Q: One aspartate on the helical face of the target, an LTXXQ motif family protein, meets both arginine and tyrosine side chains from the starting nanobody.

The target sequence is: MHLTPEQLEQVNSEVKRFATDLNLSSDQKEKLQTAFQDARGKLGDYMKDHPGITKADIVKEVSGQRDQIRKRVVNFLNPDQLKKWDSEIAKAKDFLGHHMA

The starting nanobody is: QVQLQESGGGLVQAGGSLRLSCTTSGRTYRLYTVSWFRQAPGEEREFVGAIGNILEETDYADSVKGRFTISRDNAKNTFYLQMNSLKTEDTAVYYCAANLNGGSRRPEDIDYWGQGTQVTVSS

Predicted complex (target, then binder):
């Protein structure tokens, strides 16, 4: 199993949505892109290096990478932006829970 | 590991247009920035422009702004340099370049290089 072009575009779209919705500065956009790129790289390596992984293994890895991203964004988002971030993440989890169960 | 392969170079008359392609392969999900550089004979490699692989924000050298455009085709793992209103001063070997972390206008900071493709603009 490996990252498809469609999956990569979904990640890109999510990052673009956050950059717009949180009204990020240029510096904040760069830091956010770096955090997502690092997570995407690690997830991609994990999937490529483990071709027999299950959907459950992927969900666990995605959840872990999302937690690491949050640890990074708390260092550069202001309190209002972080509140919006957590709200958007909660909505995304609810959507995926309905469609990936 | 990531591999880069340029194509589309050639001879074109001044005022003309040419599109270069950079096909990427390997662990392409690792790409942070893809950029184009060029090198004229006897000169150092010069930054032309760059595009971020996630937000797709672009950055261009002043000498090419308004004439050159970098774009991406996600489905084909391919990046393009569209060159319009070409001048004889644009004659160079053009290189596709990539970084896995950050980006830079400096050649010494580039992680991966293509082999280069020749563009010759005649008057």
């Amino acid at each position: 199993m490996h990252l498809t072009p469609e999956q990569l575009e979904q990640v890109n779209s999510e990052v673009k949505r956050f950059a717009t919705d949180l009204n990020l500065s240029s510096d904040q956009k760069e830091k956010l892109q770096t955090a997502f790129q690092d997570a995407r790289g690690k997830l991609g390596d994990y999937m490529k290096d483990h071709p027999g992984i299950t959907k459950a293994d992927i969900v666990k890895e995605v959840s872990g990478q999302r937690d690491q991203i949050r640890k990074r964004v708390v260092n550069f988002l202001n309190p209002d932006q972080l509140k919006k971030w957590d709200s958007e993440i909660a909505k995304a989890k609810d959507f995926l829970g309905h469609h990936m169960a | 590991q990531v591999q880069l392969q340029e194509s589309g170079g050639g001879l074109v008359q001044a005022g003309g247009s040419l599109r270069l392609s950079c096909t990427t392969s390997g662990r392409t999900y690792r790409l942070y920035t893809v950029s184009w550089f060029r090198q004229a004979p006897g000169e150092e490699r010069e930054f032309v422009g760059a595009i971020g692989n996630i937000l797709e924000e672009t950055d261009y050298a002043d000498s090419v702004k308004g004439r050159f455009t970098i774009s991406r085709d996600n489905a084909k793992n391919t990046f393009y340099l569209q060159m319009n209103s070409l001048k004889t001063e644009d004659t160079a070997v053009y290189y596709c370049a990539a970084n896995l972390n950050g980006g830079s206008r400096r050649p010494e900071d580039i992680d991966y290089w293509g082999q280069g493709t020749q563009v010759t603009v005649s008057s």

How do they fit together?

A: All structures and outcomes here are computed predictions, with no experimental measurement behind them. Numbering is sequential along each chain, without an antibody scheme.

That aspartate is target Asp45, and it meets Arg27, Tyr29 and Arg30 of the binder's CDR1 loop. Further along that loop, Tyr32 lies against target Gln33, Thr34 and Gln37. In CDR2, binder Ile54 and Leu55 cover a patch around target Val15, while binder Glu56 and Glu57 pair with target Lys16 and Lys29. Each round makes substitutions in the working design, the best binder so far.

Q: What does Tyr29Thr do in CDR1?

A: It ranks far lower, so the starting design stays. The tyrosine lies over target Gly41 and Gly44 and hydrogen-bonds to Asp45, whereas the threonine variant has no reliable placement. Glycines leave a helix surface open to a broad ring, which a short, branched side chain probably cannot replace.

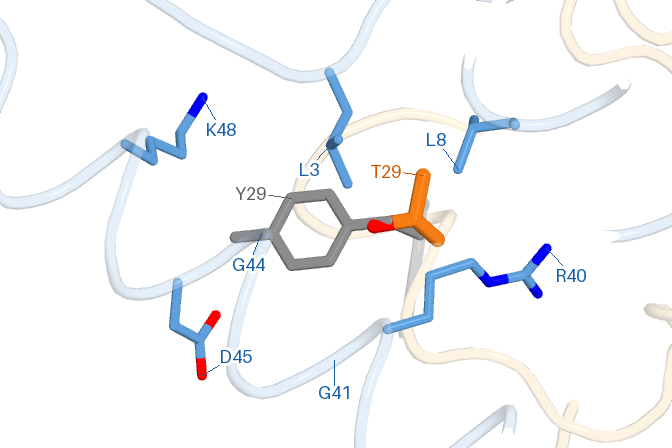
Tyr29Thr is laid onto the earlier pose near target Gly41, Gly44 and Asp45, with the old side chain gray, the new one orange and target residues blue. Each close-up shows one of several predicted models, with close polar atoms joined by dashes; some don't hold up in repeat predictions, and the text doesn't count them.

Q: And Leu55Phe in CDR2?

A: Predicted affinity increases, and this becomes the working design. Phenylalanine keeps leucine's contacts with target Val15, Lys16, Lys29 and Gln33 and also reaches Ala19. The larger ring plausibly fills this patch better, since lysine stems offer nonpolar surface too. Elsewhere, binder Tyr29 gains a hydrogen bond to the backbone of target Asp45.

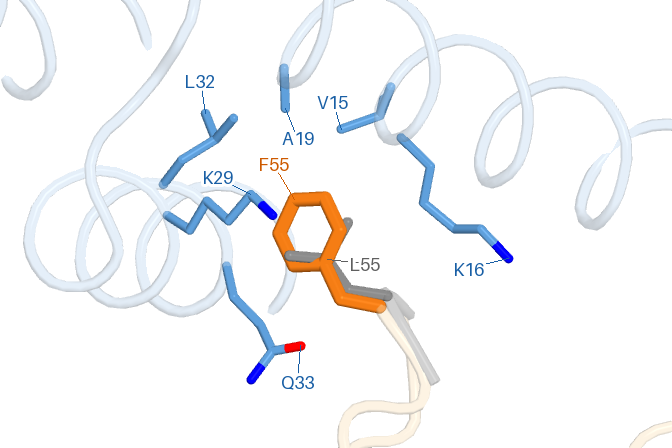
Leu55Phe is shown with target Val15, Lys16, Ala19 and Lys29.

Q: What about Gly26Trp in CDR1?

A: The predicted effect is strongly negative, and glycine stays. It has no lasting target contact, yet the tryptophan variant cannot be placed with confidence. Contacts do not explain this; the loop may need glycine's flexibility or lack room for a bulky ring.

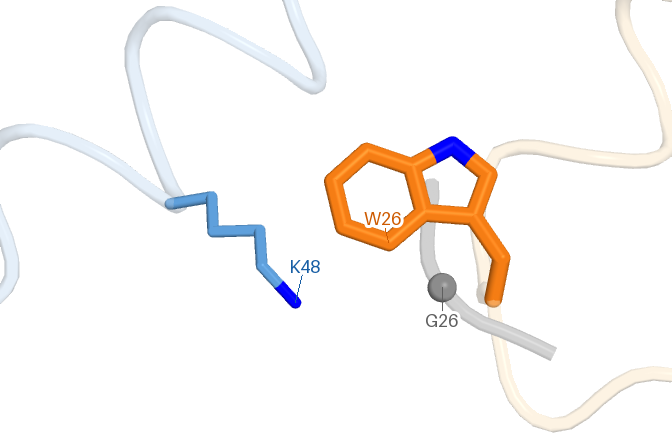
Gly26Trp is overlaid on the earlier pose near target Lys48.

Q: How does its neighbor respond to Arg27Lys?

A: The variant is a poorer predicted binder and is dropped. Arginine forms salt bridges with target Asp45 and Asp49 and rests against Lys48, but lysine keeps only the Asp45 bridge. Binder Tyr29 also loses its bond to the target Asp45 backbone. Arginine's broad charged group seems better able to span the aspartates.

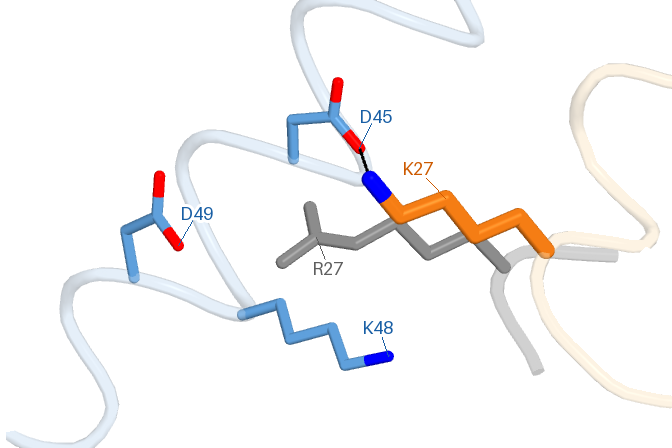
Arg27Lys appears beside target Asp45, Lys48 and Asp49.

Q: What comes of Tyr32Asn + Thr33Ser in CDR1?

A: Predicted affinity increases greatly, and both substitutions are carried forward. Binder Asn32 gives up the ring's packing but keeps hydrogen bonds to target Gln33 and Thr34, adding one from its own backbone to Gln33. Binder position 33 makes no steady contact before or after. Binder Asn74 gains a bond to target Glu9, while binder Tyr29 and Arg30 lose backbone bonds to target Arg40 and Gln37. A compact polar residue may seat the loop better, but neither substitution can be credited alone.

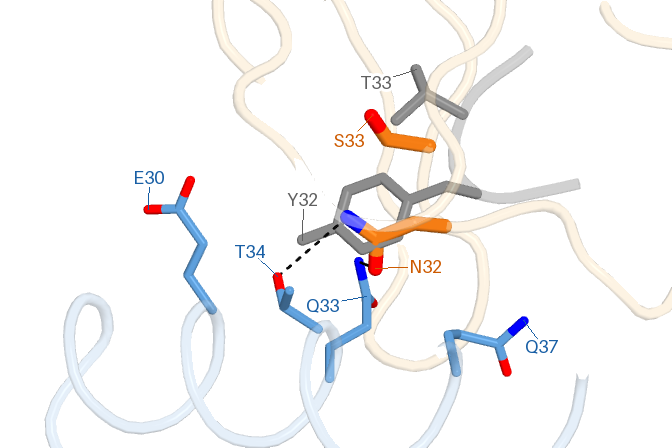
Tyr32Asn + Thr33Ser is shown with target Gln33, Thr34 and Gln37.

Q: And Gly52Thr + Asn53Asp in CDR2?

A: The pair ranks far lower and is discarded. Binder position 52 only grazes target Gln33 either way. Binder Asp53 trades a backbone bond to target Gln33 for a salt bridge with Arg40. In CDR1, backbone bonds shift from target Gln33 and Gln37 toward Arg40, and binder Arg72 loses its salt bridge to target Glu9. Added bulk or charge may pull the loops out of register.

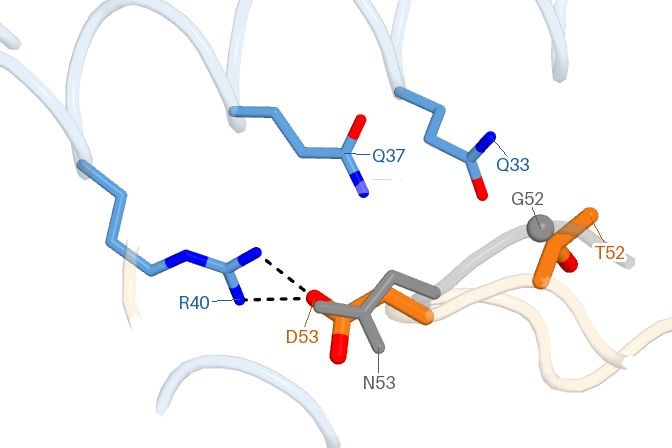
Gly52Thr + Asn53Asp appears with target Gln33, Gln37 and Arg40.

Q: How does Arg27Lys + Arg30Ser fare?

A: Predicted affinity decreases, so both arginines stay. Binder Lys27 again reaches only target Asp45. Binder Ser30 loses the arginine's bridge to that aspartate and merely brushes target Gln37 and Gly41, while binder Tyr29 loses its hydrogen bonds to target Asp45. Since Arg27Lys is unfavorable alone, the serine's share is uncertain.

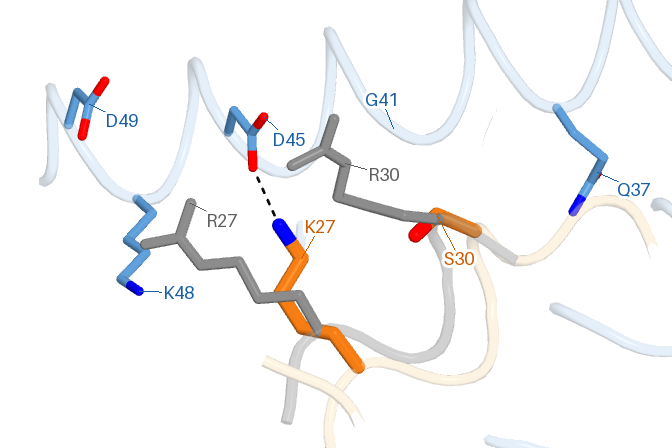
Arg27Lys + Arg30Ser is shown near target Gln37, Gly41, Asp45 and Asp49.

Q: What happens with Tyr29Lys + Asn32Asp?

A: It is a much poorer predicted binder and is set aside. No dependable pose emerges. The pair removes the ring over the target's glycines and puts a charge where a neutral amide bonds to target Gln33 and Thr34. Either change could be responsible.

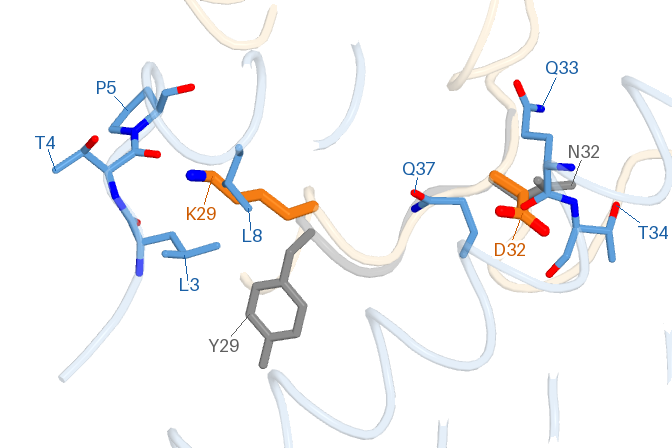
Tyr29Lys + Asn32Asp is laid onto the earlier pose near target Leu8, Gln33, Thr34 and Gln37.

Q: And Phe55Leu + Glu57Asp in CDR2?

A: The predicted effect is strongly negative, and neither is kept. Leucine gives up the contact with target Ala19, and the shorter aspartate scarcely reaches target Lys29, where glutamate forms a salt bridge. A bridge gained between binder Glu56 and target Lys16 does not make up the difference. Reach probably matters at both positions, though only position 55 has been varied alone.

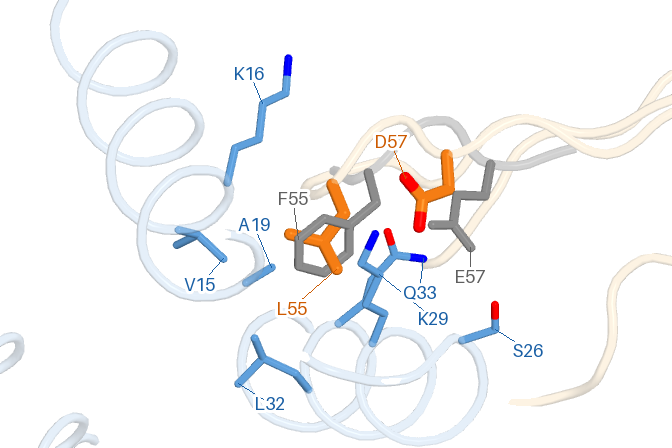
Phe55Leu + Glu57Asp appears with target Val15, Lys16, Ala19 and Lys29.

Q: What does Tyr29Leu do?

A: Predicted affinity decreases sharply, so tyrosine stays. Leucine keeps the backbone bond to target Gln37 but leans against Arg40, losing the contacts with Gly41, Gly44 and Asp45. Binder Arg27 also comes away from target Lys48. Hydrophobicity alone apparently cannot replace a flat ring with a hydroxyl.

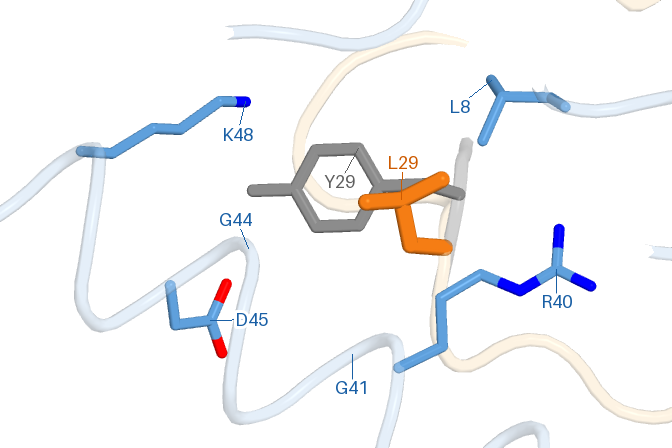
Tyr29Leu is shown among target Arg40, Gly41, Gly44 and Asp45.

Q: How about Arg27Gly?

A: It ranks far lower and is dropped. Without a side chain, the bridges to target Asp45 and Asp49 and the contact with Lys48 vanish. Binder Arg72 and Asn74 also lose hold of target Glu9, suggesting that the disturbance spreads beyond the loop.

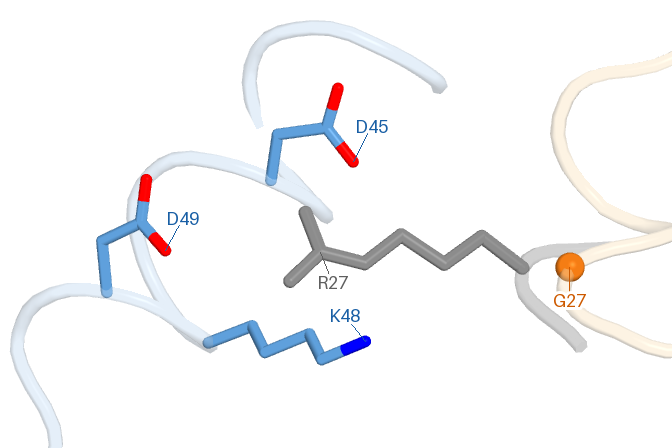
Arg27Gly appears near target Asp45, Lys48 and Asp49.

Q: What is the result of Ile54Tyr in CDR2?

A: This is a far poorer predicted binder, and isoleucine remains. It nestles among target Asn12, Val15, Gln33, Phe36 and Gln37, whereas the tyrosine variant finds no convincing pose. The hollow may be too tight for a long ring with a polar tip.

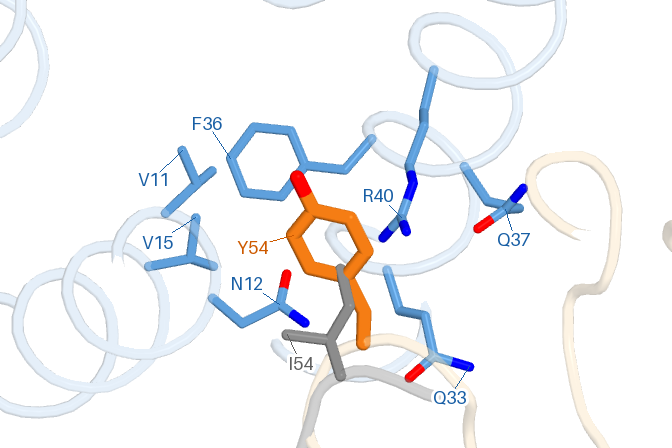
Ile54Tyr is shown with target Asn12, Val15, Phe36 and Gln37.

Q: And Arg27Gln?

A: The predicted effect is negative, leaving the working design unchanged. Glutamine only skims target Lys48 and forms neither salt bridge, and binder Tyr29 loses its hydrogen bonds to target Asp45. A neutral polar group seems a poor match for this acidic patch.

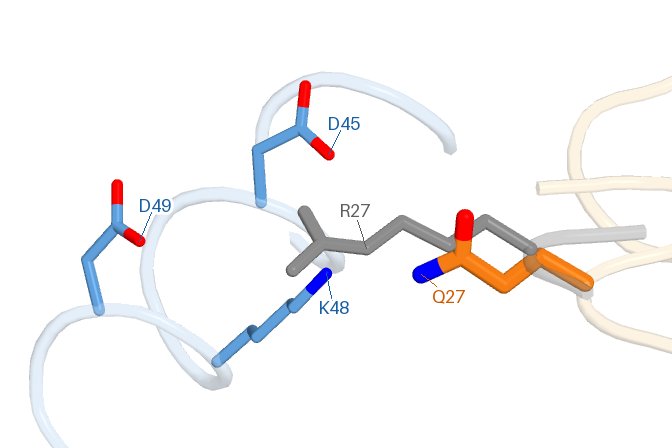
Arg27Gln is drawn beside target Asp45, Lys48 and Asp49.

Q: Where does Ile54His rank?

A: Far lower, so it is discarded. Isoleucine's snug fit against target Val15 and Phe36 gives way to an uncertain placement. Together with the tyrosine result, this suggests that the hollow prefers an aliphatic side chain to a ring with polar atoms.

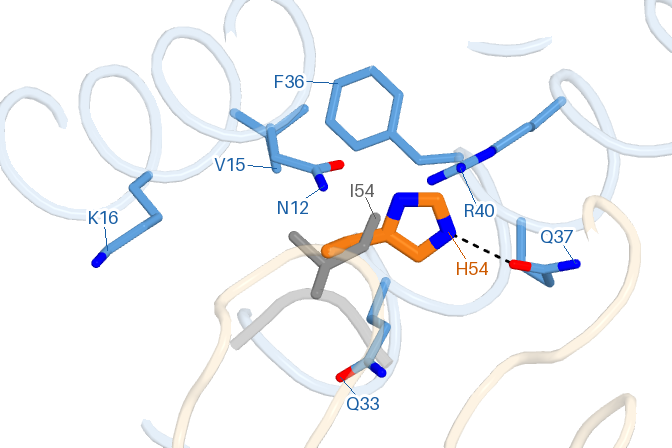
Ile54His appears among target Asn12, Val15, Gln33 and Phe36.

Q: What about Arg27Tyr?

A: Predicted affinity decreases, and arginine stays. Tyrosine lies against target Lys48 and hydrogen-bonds to it, but the aspartate bridges are gone, as are binder Tyr29's bonds to target Asp45. Engaging the lysine apparently cannot compensate for releasing the acids.

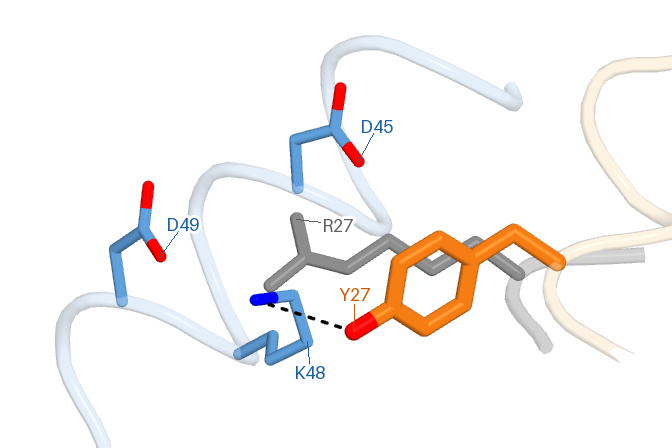
Arg27Tyr is shown with target Asp45, Lys48 and Asp49.

Q: How does Asn53Thr fare in CDR2?

A: It ranks higher and becomes the working design. Threonine makes the same backbone bond to target Gln33, so its own contacts do not explain the gain. Elsewhere, binder Tyr29 reaches target Lys48 and binder Glu57 bonds to target Ser26, while binder Arg72 loses its bridge to target Glu9. The branched side chain may subtly reshape the loop.

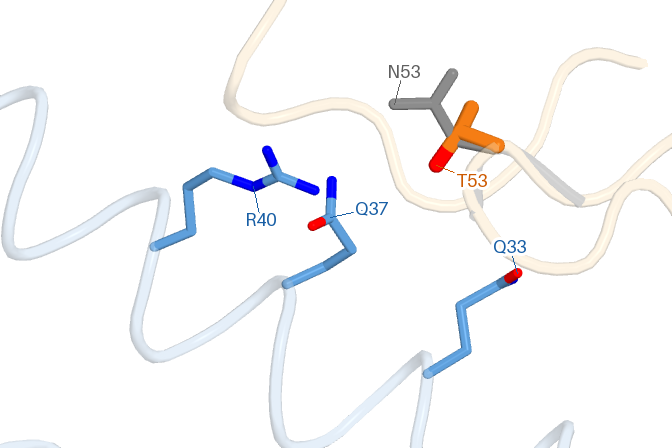
Asn53Thr appears near target Gln33, Gln37 and Arg40.

Q: And Ile110Leu in CDR3?

A: Predicted affinity is essentially unchanged, and the working design keeps isoleucine. Neither residue makes lasting contact with the target, which probably explains why this conservative swap matters little.

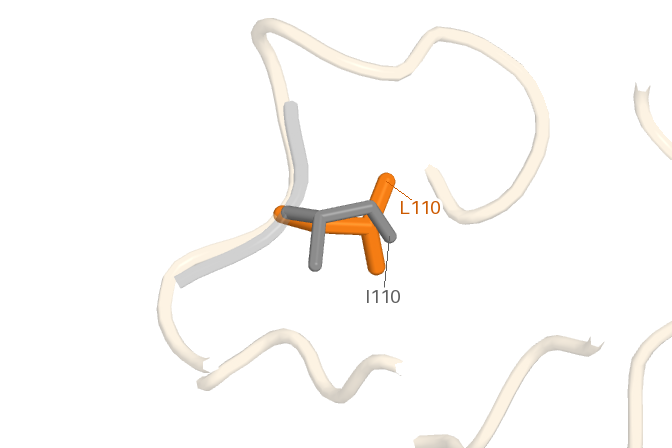
Ile110Leu is shown with no target residue close enough to draw.

Q: What does Asn32Leu do in CDR1?

A: The predicted effect is strongly negative, so asparagine stays. Leucine touches target Gln33 and Gln37 but loses the hydrogen bonds to Gln33 and Thr34. Binder Leu31 and Thr53 also lose backbone bonds to the target, although binder Tyr29 and Arg30 gain some. Since leucine is close to asparagine in size, polarity looks like the important difference.

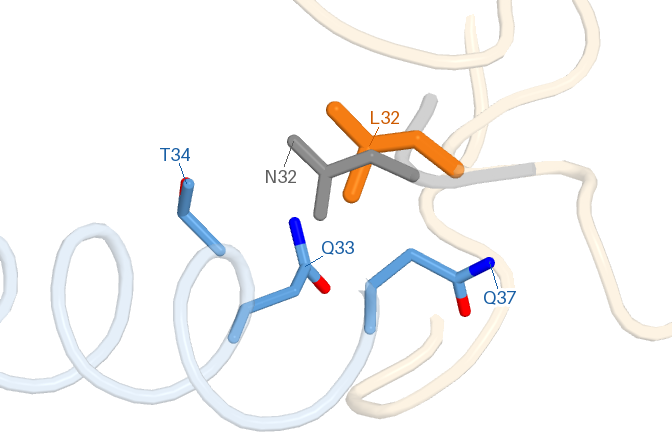
Asn32Leu is drawn with target Gln33, Thr34 and Gln37.

Q: Which design is best overall?

A: The one carrying Tyr32Asn + Thr33Ser + Asn53Thr + Leu55Phe. It ranks far higher than the start, and its interface is predicted with confidence.

Its sequence is: QVQLQESGGGLVQAGGSLRLSCTTSGRTYRLNSVSWFRQAPGEEREFVGAIGTIFEETDYADSVKGRFTISRDNAKNTFYLQMNSLKTEDTAVYYCAANLNGGSRRPEDIDYWGQGTQVTVSS

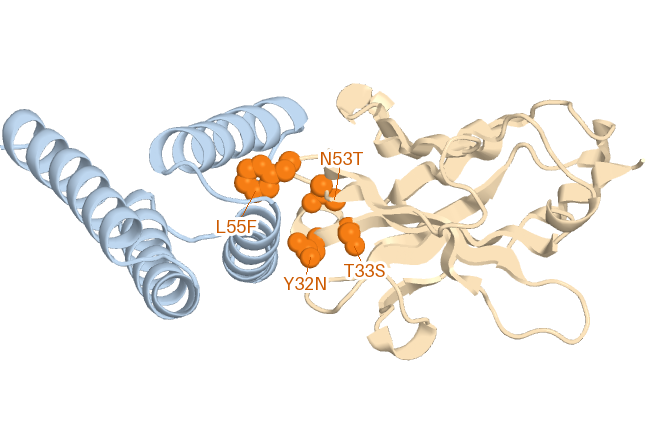
The whole final complex shows the target in pale blue and the binder in pale orange, with side chains that differ from the start as orange spheres.

Q: So what does this target want from a binder?

A: The predictions favor an interface carried by CDR1 and CDR2. At the target's acidic patch, they favor binder Arg27 spanning target Asp45 and Asp49, and binder Tyr29 lying over the target's glycines while bonding to Asp45. Binder Arg30 joins them, though its separate value is untested. Beside target Gln33 and Thr34, they favor a compact hydrogen-bonding residue, binder Asn32, which comes paired with Ser33.

In CDR2, the preferred residues are threonine at 53, isoleucine at 54 against target Val15 and Phe36, phenylalanine at 55 reaching target Ala19, and probably glutamate at 57, long enough to meet target Lys29.

The predictions argue against tryptophan at binder position 26, replacing Arg27 even with lysine, removing the ring at 29, leucine at 32, polar rings at 54, and Gly52Thr + Asn53Asp. They also caution against judging a substitution by a new salt bridge or hydrogen bond alone, because it can come with losses elsewhere in the interface.